# Fitting a minibinder to a universal stress protein

A phenylalanine on one of the target's helices sits amid this site, with isoleucines and charged residues nearby. The target is a universal stress protein from Candidatus Nitrosotenuis sp., or possibly one domain of it, and the binder has 72 residues. All structures and binding outcomes here are computational estimates, never measured.

Target: MNVKKILVPLDGSNCSKRALNLAISLAKNKDITISGINVLKIPMVYTNKIKKQAKIFSEIIIDDASETAKRNEIPFKTRIISNGYAGKEIVQYAEKNKFDLIIMGSRGPHPIAEMFLGSIANYVVTKSKIPVMIVK

Starting binder: KKSTKKEKEKVLKILKKEIKILKKQYDSDDFDNLSKYFKKQIKRLFKKNSSVEELKLAFIVFLIQLKNIFFN

A model of the two together, with the target as the first chain:
């Protein structure tokens, strides 16, 4: 398996930051590009004014990831998707753009909640034809 | 409409108090990360001479993202 393109979903959580750091570690001294993707999760009842602010917030998350990749000299591309369910958008984007690997956070450990994976991570693991690496 | 710097600073003071209350409830590195992103957004809104309404909307977005991370 020759990994050239890694997709990292980013939501501002520590899990997603650890996923990015792992992707960067794998990409160092190799011909690998990392793409960071954020999918906006704003309920449809909210106005366009809230959605505008949500996009700015997402841009800040993505900019933080881009700066981390830049400091490590890793080629980094960004994508923000405004609509849809995050899991579906991540899988479709990864397949359409022929990514080799998805590295994403698990939503963290929640033993009391009985859910090991967040709903987005579970969807991506279940539906993706592309290898998925889950980072705790 | 147009908001003065003093009006924006008054609202920001209220929002900072709300963030302190939320931190007691959600004390974690994830809360600190989201709070950092919110503060960066506020700095951008001040540079663009944004309204008080835009500051309040940014705080609502922060609350939505907080819920998305802690209850997803």
């Amino acid at each position: 398996m020759n990994v050239k393109k890694i997709l990292v979903p980013l939501d501002g959580s520590n899990c997603s930051k650890r996923a990015l750091n792992l992707a960067i570690s794998l990409a160092k001294n190799k011909d690998i590009t990392i793409s960071g993707i954020n999918v906006l999760k704003i309920p449809m009842v909210y106005t366009n004014k809230i959605k505008k602010q949500a996009k700015i917030f997402s841009e800040i998350i993505i900019d933080d990831a881009s700066e981390t990749a830049k400091r490590n000299e890793i080629p980094f591309k960004t994508r923000i998707i405004s609509n849809g369910y995050a899991g579906k958008e991540i899988v479709q984007y990864a397949e359409k753009n022929k990514f080799d690997l998805i590295i994403m956070g698990s939503r963290g450990p929640h033993p009391i909640a009985e859910m090991f994976l967040g709903s987005i991570a579970n969807y991506v693991v279940t539906k993706s034809k592309i290898p998925v690496m889950i980072v705790k | 409409k147009k908001s003065t710097k003093k009006e924006k600073e008054k609202v920001l003071k209220i929002l900072k108090k709300e963030i302190k209350i939320l931190k007691k409830q959600y004390d974690s590195d994830d809360f600190d990360n989201l709070s950092k992103y919110f503060k960066k957004q506020i700095k951008r809104l001040f540079k663009k001479n944004s309204s008080v309404e835009e500051l309040k909307l940014a705080f609502i977005v922060f609350l939505i993202q907080l819920k998305n991370i802690f209850f997803n």

Each variant makes replacements in the best design so far and is compared with it. Because they come in groups, the reasons offered are inferences.

## 1. I14N + D29E + Q41L + I60T

Binder Gln41 hydrogen-bonds to target Gln53 and lies against Ile56, Phe57 and Ile60. Binder Asp29 hydrogen-bonds to target Asn14, binder Ile60 grazes Tyr46 and Ile50, and binder Ile14 has no steady contact. Do these replacements reduce affinity?

Prediction: No, they raise it, and all four carry forward.

Leu41 covers target Ile56 and Phe57, a plausible nonpolar match. Thr60 settles against Tyr46 and Ile50, and Glu29 adds packing on Asn14. Binder Glu54 gains a salt bridge to target Lys52, while Glu53 loses one to Lys49.

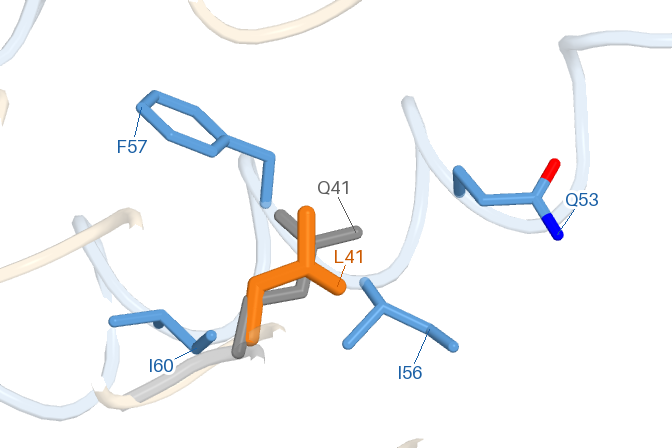
Q41L beside target Gln53, Ile56, Phe57 and Ile60, with the old side chain gray, the new one orange and target residues blue. Throughout, dashed lines are the polar contacts of just the one model drawn; only those that persist from model to model count as bonds in the text.

## 2. L34R + L45R + E54Q + Q65M

Binder Leu34 and Gln65 rest on target Phe57, Leu45 brushes Gln53 and Ile56, and Glu54 pairs with Lys52. What happens to complex formation?

Prediction: It is strongly disfavoured.

Arg34 leaves target Phe57 for Pro109 and the Asp11 backbone, and Gln54 loses the salt bridge. Arg45 hydrogen-bonds to Gln53 and Met65 stays on Phe57, but these apparently cannot offset the lost nonpolar cover and charge pairing.

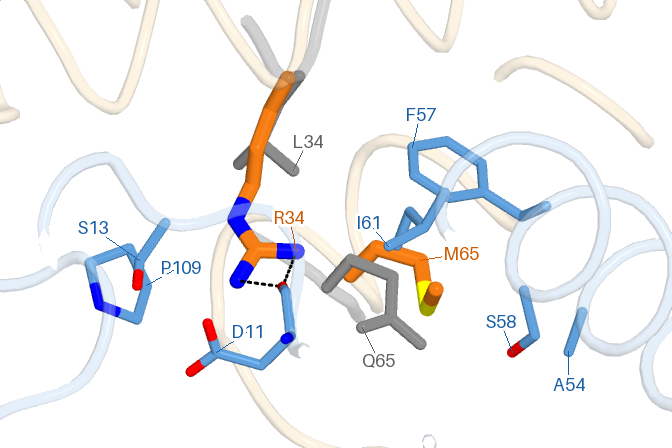
L34R + Q65M near target Asp11, Phe57 and Pro109.

## 3. K47E + N68Q + F70K

Binder Phe70 leans on target Pro109, Asn68 skims Lys41, and Lys47 has no steady partner. Can this variant be ordered without fear of losing binding?

Prediction: No, binding likely drops.

Gln68 gains a hydrogen bond to the target's Lys41 backbone, but neither Lys70 nor Glu47 holds a contact. Lysine may be a poor substitute for a nonpolar group beside proline.

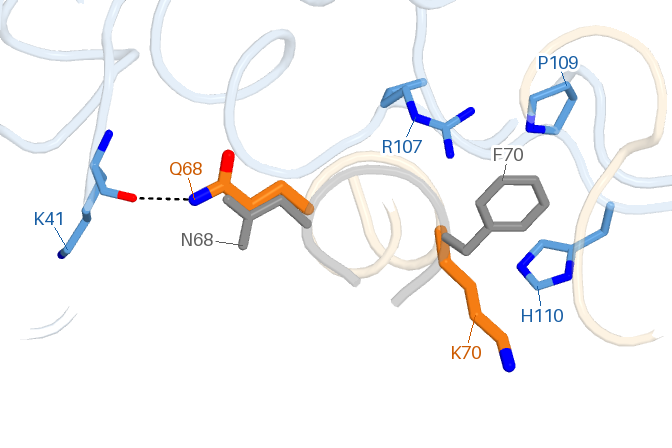
N68Q + F70K near target Lys41, Pro109 and His110.

## 4. L34N + V61R + Q65H

All three original binder residues touch target Phe57, and Val61 also meets Ile50, Gln53 and Ala54. Is complex formation favoured or disfavoured?

Prediction: Disfavoured.

Of the three, only His65 stays on Phe57. Asn34 hydrogen-bonds to the target's Gly12 backbone, and Arg61 keeps just Ile50. Polar and charged groups probably suit this oily patch less well.

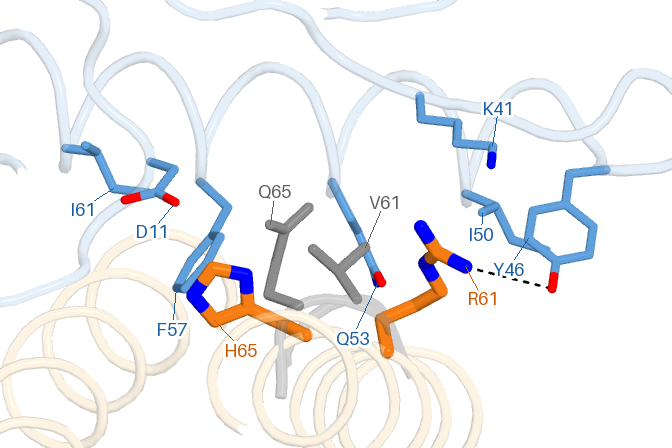
V61R + Q65H near target Ile50, Gln53 and Phe57.

## 5. Y37N + L57F + A58P + F70L

Binder Tyr37 spans target Gly12, Phe57, Ile60, Ile61 and Asp64, hydrogen-bonding to the last. Leu57 contacts Ile50 and Gln53, Ala58 grazes Gln53, and Phe70 meets Pro109. Which way does binding move?

Prediction: Sharply downward.

Asn37 reaches only target Phe57 and Ile60, giving up much of tyrosine's coverage. Pro58 presses on Gln53 and may distort its own helix. The binder's new Phe57 lies on Lys49 and Ile50, while Leu70 has no steady contact.

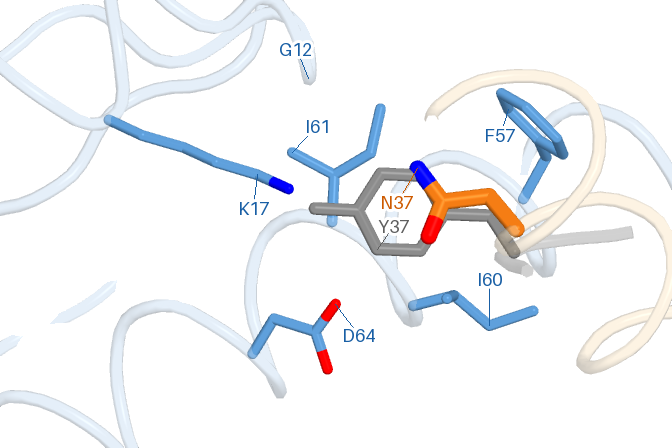
Y37N among target Gly12, Phe57, Ile60, Ile61 and Asp64.

## 6. L41W + V61K + I69E

Binder Leu41 and Val61 flank target Phe57, while Ile69 rests on Ser13 and Pro109. Do these replacements reduce affinity?

Prediction: Yes, greatly.

The complex has no reliable modelled arrangement, so the new contacts are unknown. Tryptophan may crowd the interface, and burying two new charges would be costly.

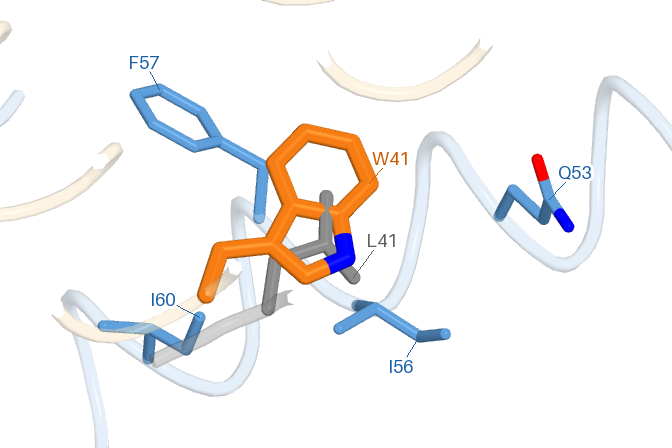
L41W beside target Gln53, Ile56, Phe57 and Ile60.

## 7. E54H + A58E + I64V + N68M

Binder Glu54 pairs with target Lys52, and Ile64 sits on Pro43 and Tyr46. Ala58 and Asn68 lightly touch Gln53 and Lys41, respectively. What is the outcome for complex formation?

Prediction: It is heavily disfavoured.

No dependable binding geometry emerges to explain this. Removing the acid at 54, enlarging 58 and shortening 64 could each contribute.

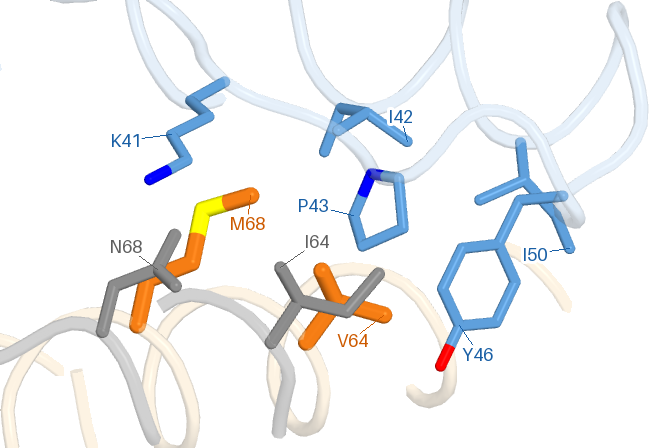
I64V + N68M near target Lys41, Pro43 and Tyr46.

## 8. E29L + K48Q + Q65A

Binder Glu29 hydrogen-bonds to and lies against target Asn14, Lys48 brushes Ile56, and Gln65 touches Phe57. Is this variant safe to order without losing binding?

Prediction: Yes, binding should improve, and all three replacements carry forward.

Leu29 keeps the packing on target Asn14, and Gln48 hydrogen-bonds to Lys52, where lysine would bring a like charge. Ala65 still touches Phe57, perhaps letting the helix fit closely without burying an amide.

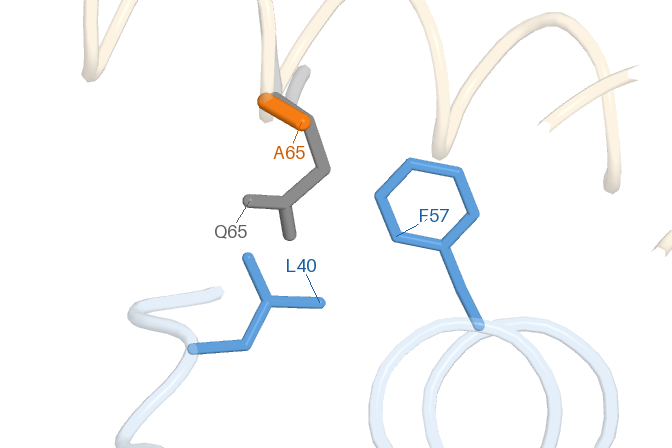
Q65A beside target Leu40 and Phe57.

## 9. L12K + F70L + F71E

Binder Phe70 now rests on target Pro109 and His110, and its backbone hydrogen-bonds to His110. Phe71 skims His110, and Leu12 has no steady target contact. Is complex formation favoured or disfavoured?

Prediction: Strongly disfavoured.

The binder finds no convincing placement. Charges replacing Leu12 and Phe71 might unsettle its own fold, though contacts cannot establish this.

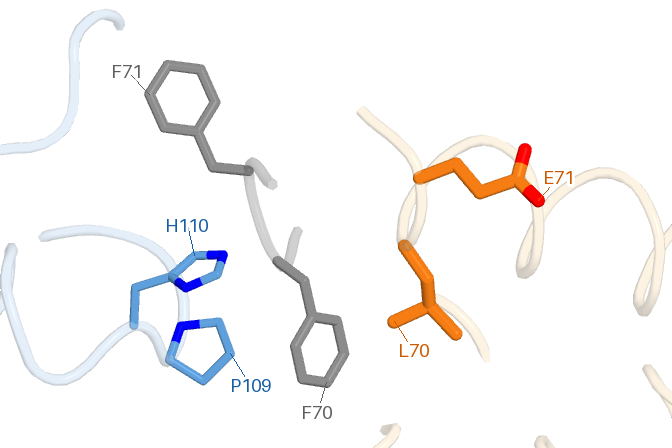
F70L + F71E laid onto the earlier design's pose, near target Pro109 and His110.

## 10. Q48W + E54W + N68Y + F71L

Binder Gln48 and Glu54 both engage target Lys52, Asn68 hydrogen-bonds to the Lys41 backbone, and Phe71 grazes His110. In which direction does binding go?

Prediction: Steeply downward.

The model cannot place the binder with confidence. Large aromatic rings displace both polar partners of target Lys52 and may not fit.

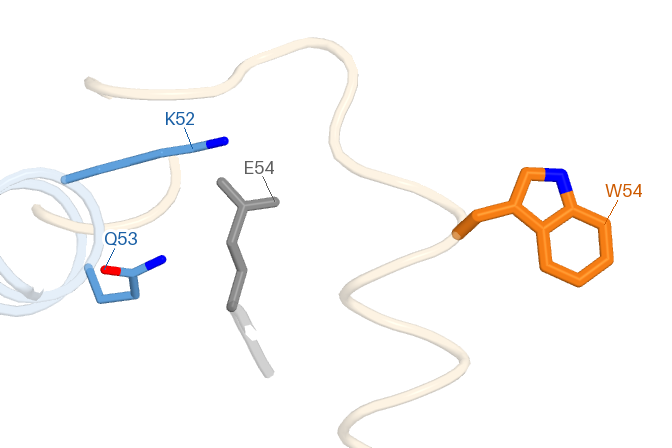
E54W laid onto the earlier design's pose, near target Lys52 and Gln53.

## 11. Y37M + L57R + A58V

Binder Tyr37 stretches from target Phe57 to Asp64, Leu57 lies along Lys49, Ile50 and Gln53, and Ala58 brushes Gln53. Do these replacements reduce affinity?

Prediction: Yes, by a wide margin.

No trustworthy arrangement results. Methionine lacks tyrosine's ring and hydroxyl, and arginine would put positive charge near target Lys49, so either could contribute.

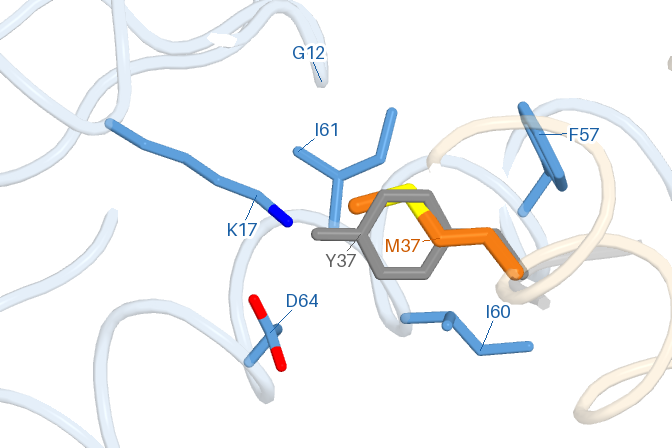
Y37M among target Gly12, Phe57, Ile60, Ile61 and Asp64.

## 12. D30E + K40E + A58V

Binder Asp30 touches target Ser13 and hydrogen-bonds to the Asn14 backbone. Lys40 lies on Ile60, and Ala58 skims Gln53. How does complex formation fare?

Prediction: It is greatly disfavoured.

Glu30 keeps its contacts and adds packing on target Asn14 and Pro109, while Glu40 and Val58 touch the same partners as before. However, both links to Lys52 vanish. Glu40 may be repelled by nearby target Asp64, and valine may fit its helix less well than alanine.

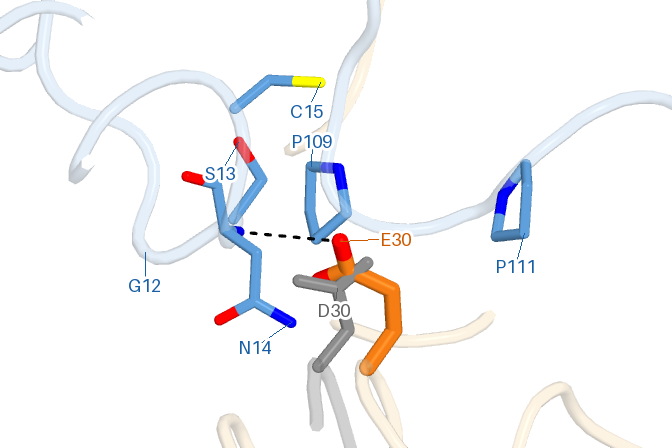
D30E near target Ser13, Asn14 and Pro109.

## 13. Y37P + K40L + A58L + T60I

Binder Tyr37 and Lys40 share target Ile60, with tyrosine also covering Phe57. Ala58 grazes Gln53, and Thr60 meets Tyr46. Can this variant be ordered without risk to binding?

Prediction: No, binding likely falls steeply.

The modelled placement is too uncertain to read. Proline removes tyrosine's broad surface and probably disrupts the helix carrying it.

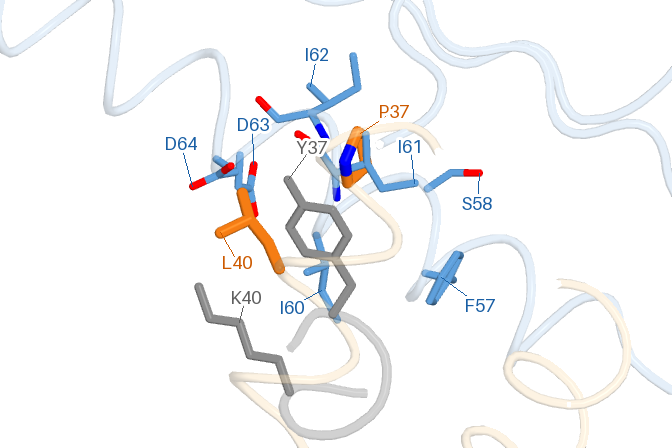
Y37P + K40L laid onto the earlier design's pose, near target Phe57, Ile60 and Asp64.

## 14. L34S + Q48E + L57F

Binder Leu34 covers target Phe57, Gln48 hydrogen-bonds to Lys52, and Leu57 meets Lys49, Ile50 and Gln53. Is complex formation favoured or disfavoured?

Prediction: Disfavoured.

Glu48 forms a salt bridge with target Lys52, and the new phenylalanine keeps leucine's partners. Ser34, though, hardly reaches target Phe57. That lost cover is a plausible cause, as with arginine and asparagine here.

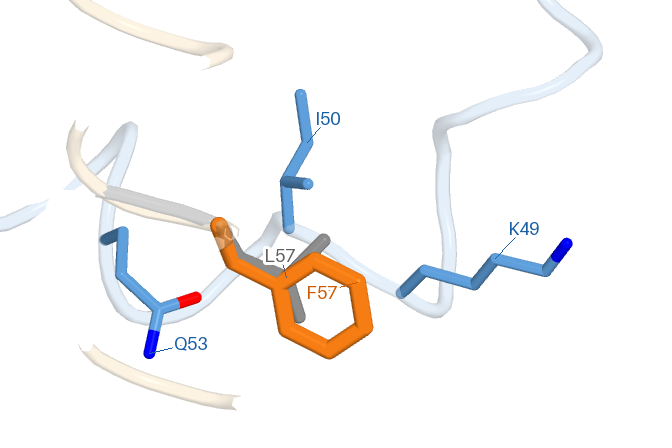
L57F beside target Lys49, Ile50 and Gln53.

## 15. L41V + L57T + F70W

Binder Leu41 sits on target Ile56 and Phe57, Leu57 on Lys49, Ile50 and Gln53, and Phe70 on Pro109 and His110. Which way does binding move?

Prediction: Far downward.

Val41 and Thr57 keep the same partners, but these shorter, branched side chains may fill the space poorly and weaken their helices. Trp70 retains only packing on target His110, and both links to Lys52 disappear.

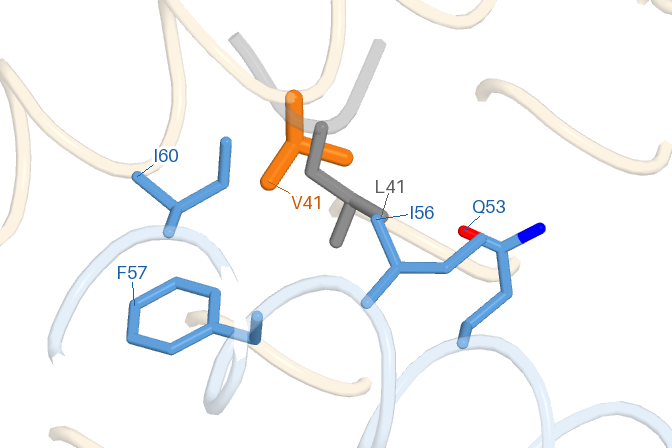
L41V beside target Gln53, Ile56, Phe57 and Ile60.

## 16. N33I + S51T + A58S + F70L

Binder Asn33 hydrogen-bonds to target Lys17, Ala58 brushes Gln53, Phe70 meets Pro109 and His110, and Ser51 has no steady partner. Do these replacements reduce affinity?

Prediction: No, it stays about the same, and they are not carried forward.

Ile33 lies against target Asn14 and Lys17, Ser58 against Gln53, and Thr51 remains free. Leu70 only grazes its partners, while binder Asn72 gains hydrogen bonds to target Ser119. Gains may balance losses, and F70L alone seems unlikely to explain the drops in variants 5 and 9.

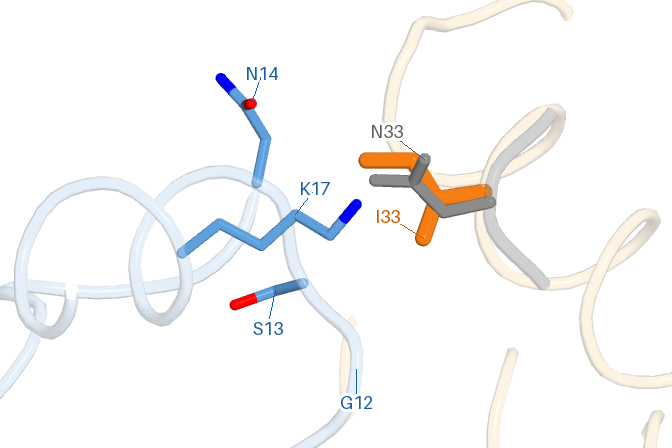
N33I near target Asn14 and Lys17.

## What this target wants

The best design overall is variant 8, which is predicted to bind better than the start and carries I14N + D29L + Q41L + K48Q + I60T + Q65A.

Final binder: KKSTKKEKEKVLKNLKKEIKILKKQYDSLDFDNLSKYFKKLIKRLFKQNSSVEELKLAFTVFLIALKNIFFN

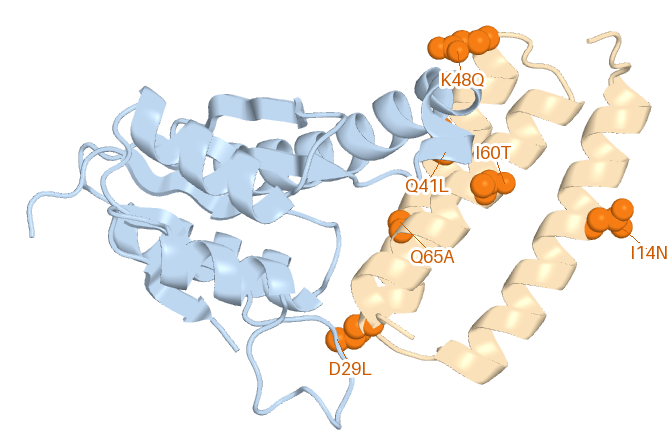
The whole final complex, with the target pale blue, the binder pale orange and side chains that differ from the start as orange spheres.

The predictions favour nonpolar cover around target Phe57, supplied by binder Leu34, Leu41, Val61 and a small Ala65. Binder Tyr37 extends that cover across target Ile60 and Ile61 and hydrogen-bonds to Asp64. Binder Leu57, Thr60 and Ile64 line the neighbouring surface formed by target Pro43, Tyr46 and Ile50.

At the rim, they favour complementary polar groups: binder Glu54 and Gln48 facing target Lys52, and Lys40 and Arg44 near target Asp63 and Asp64. Binder Ile69 and Phe70 rest on target Pro109, although leucine at 70 can be tolerated.

They argue against polar or charged residues at binder positions 34 and 61, replacing Tyr37, resizing Leu41, anything larger than alanine or serine at 58, and proline within the contacting helices. Each preference comes from grouped replacements and remains untested by experiment.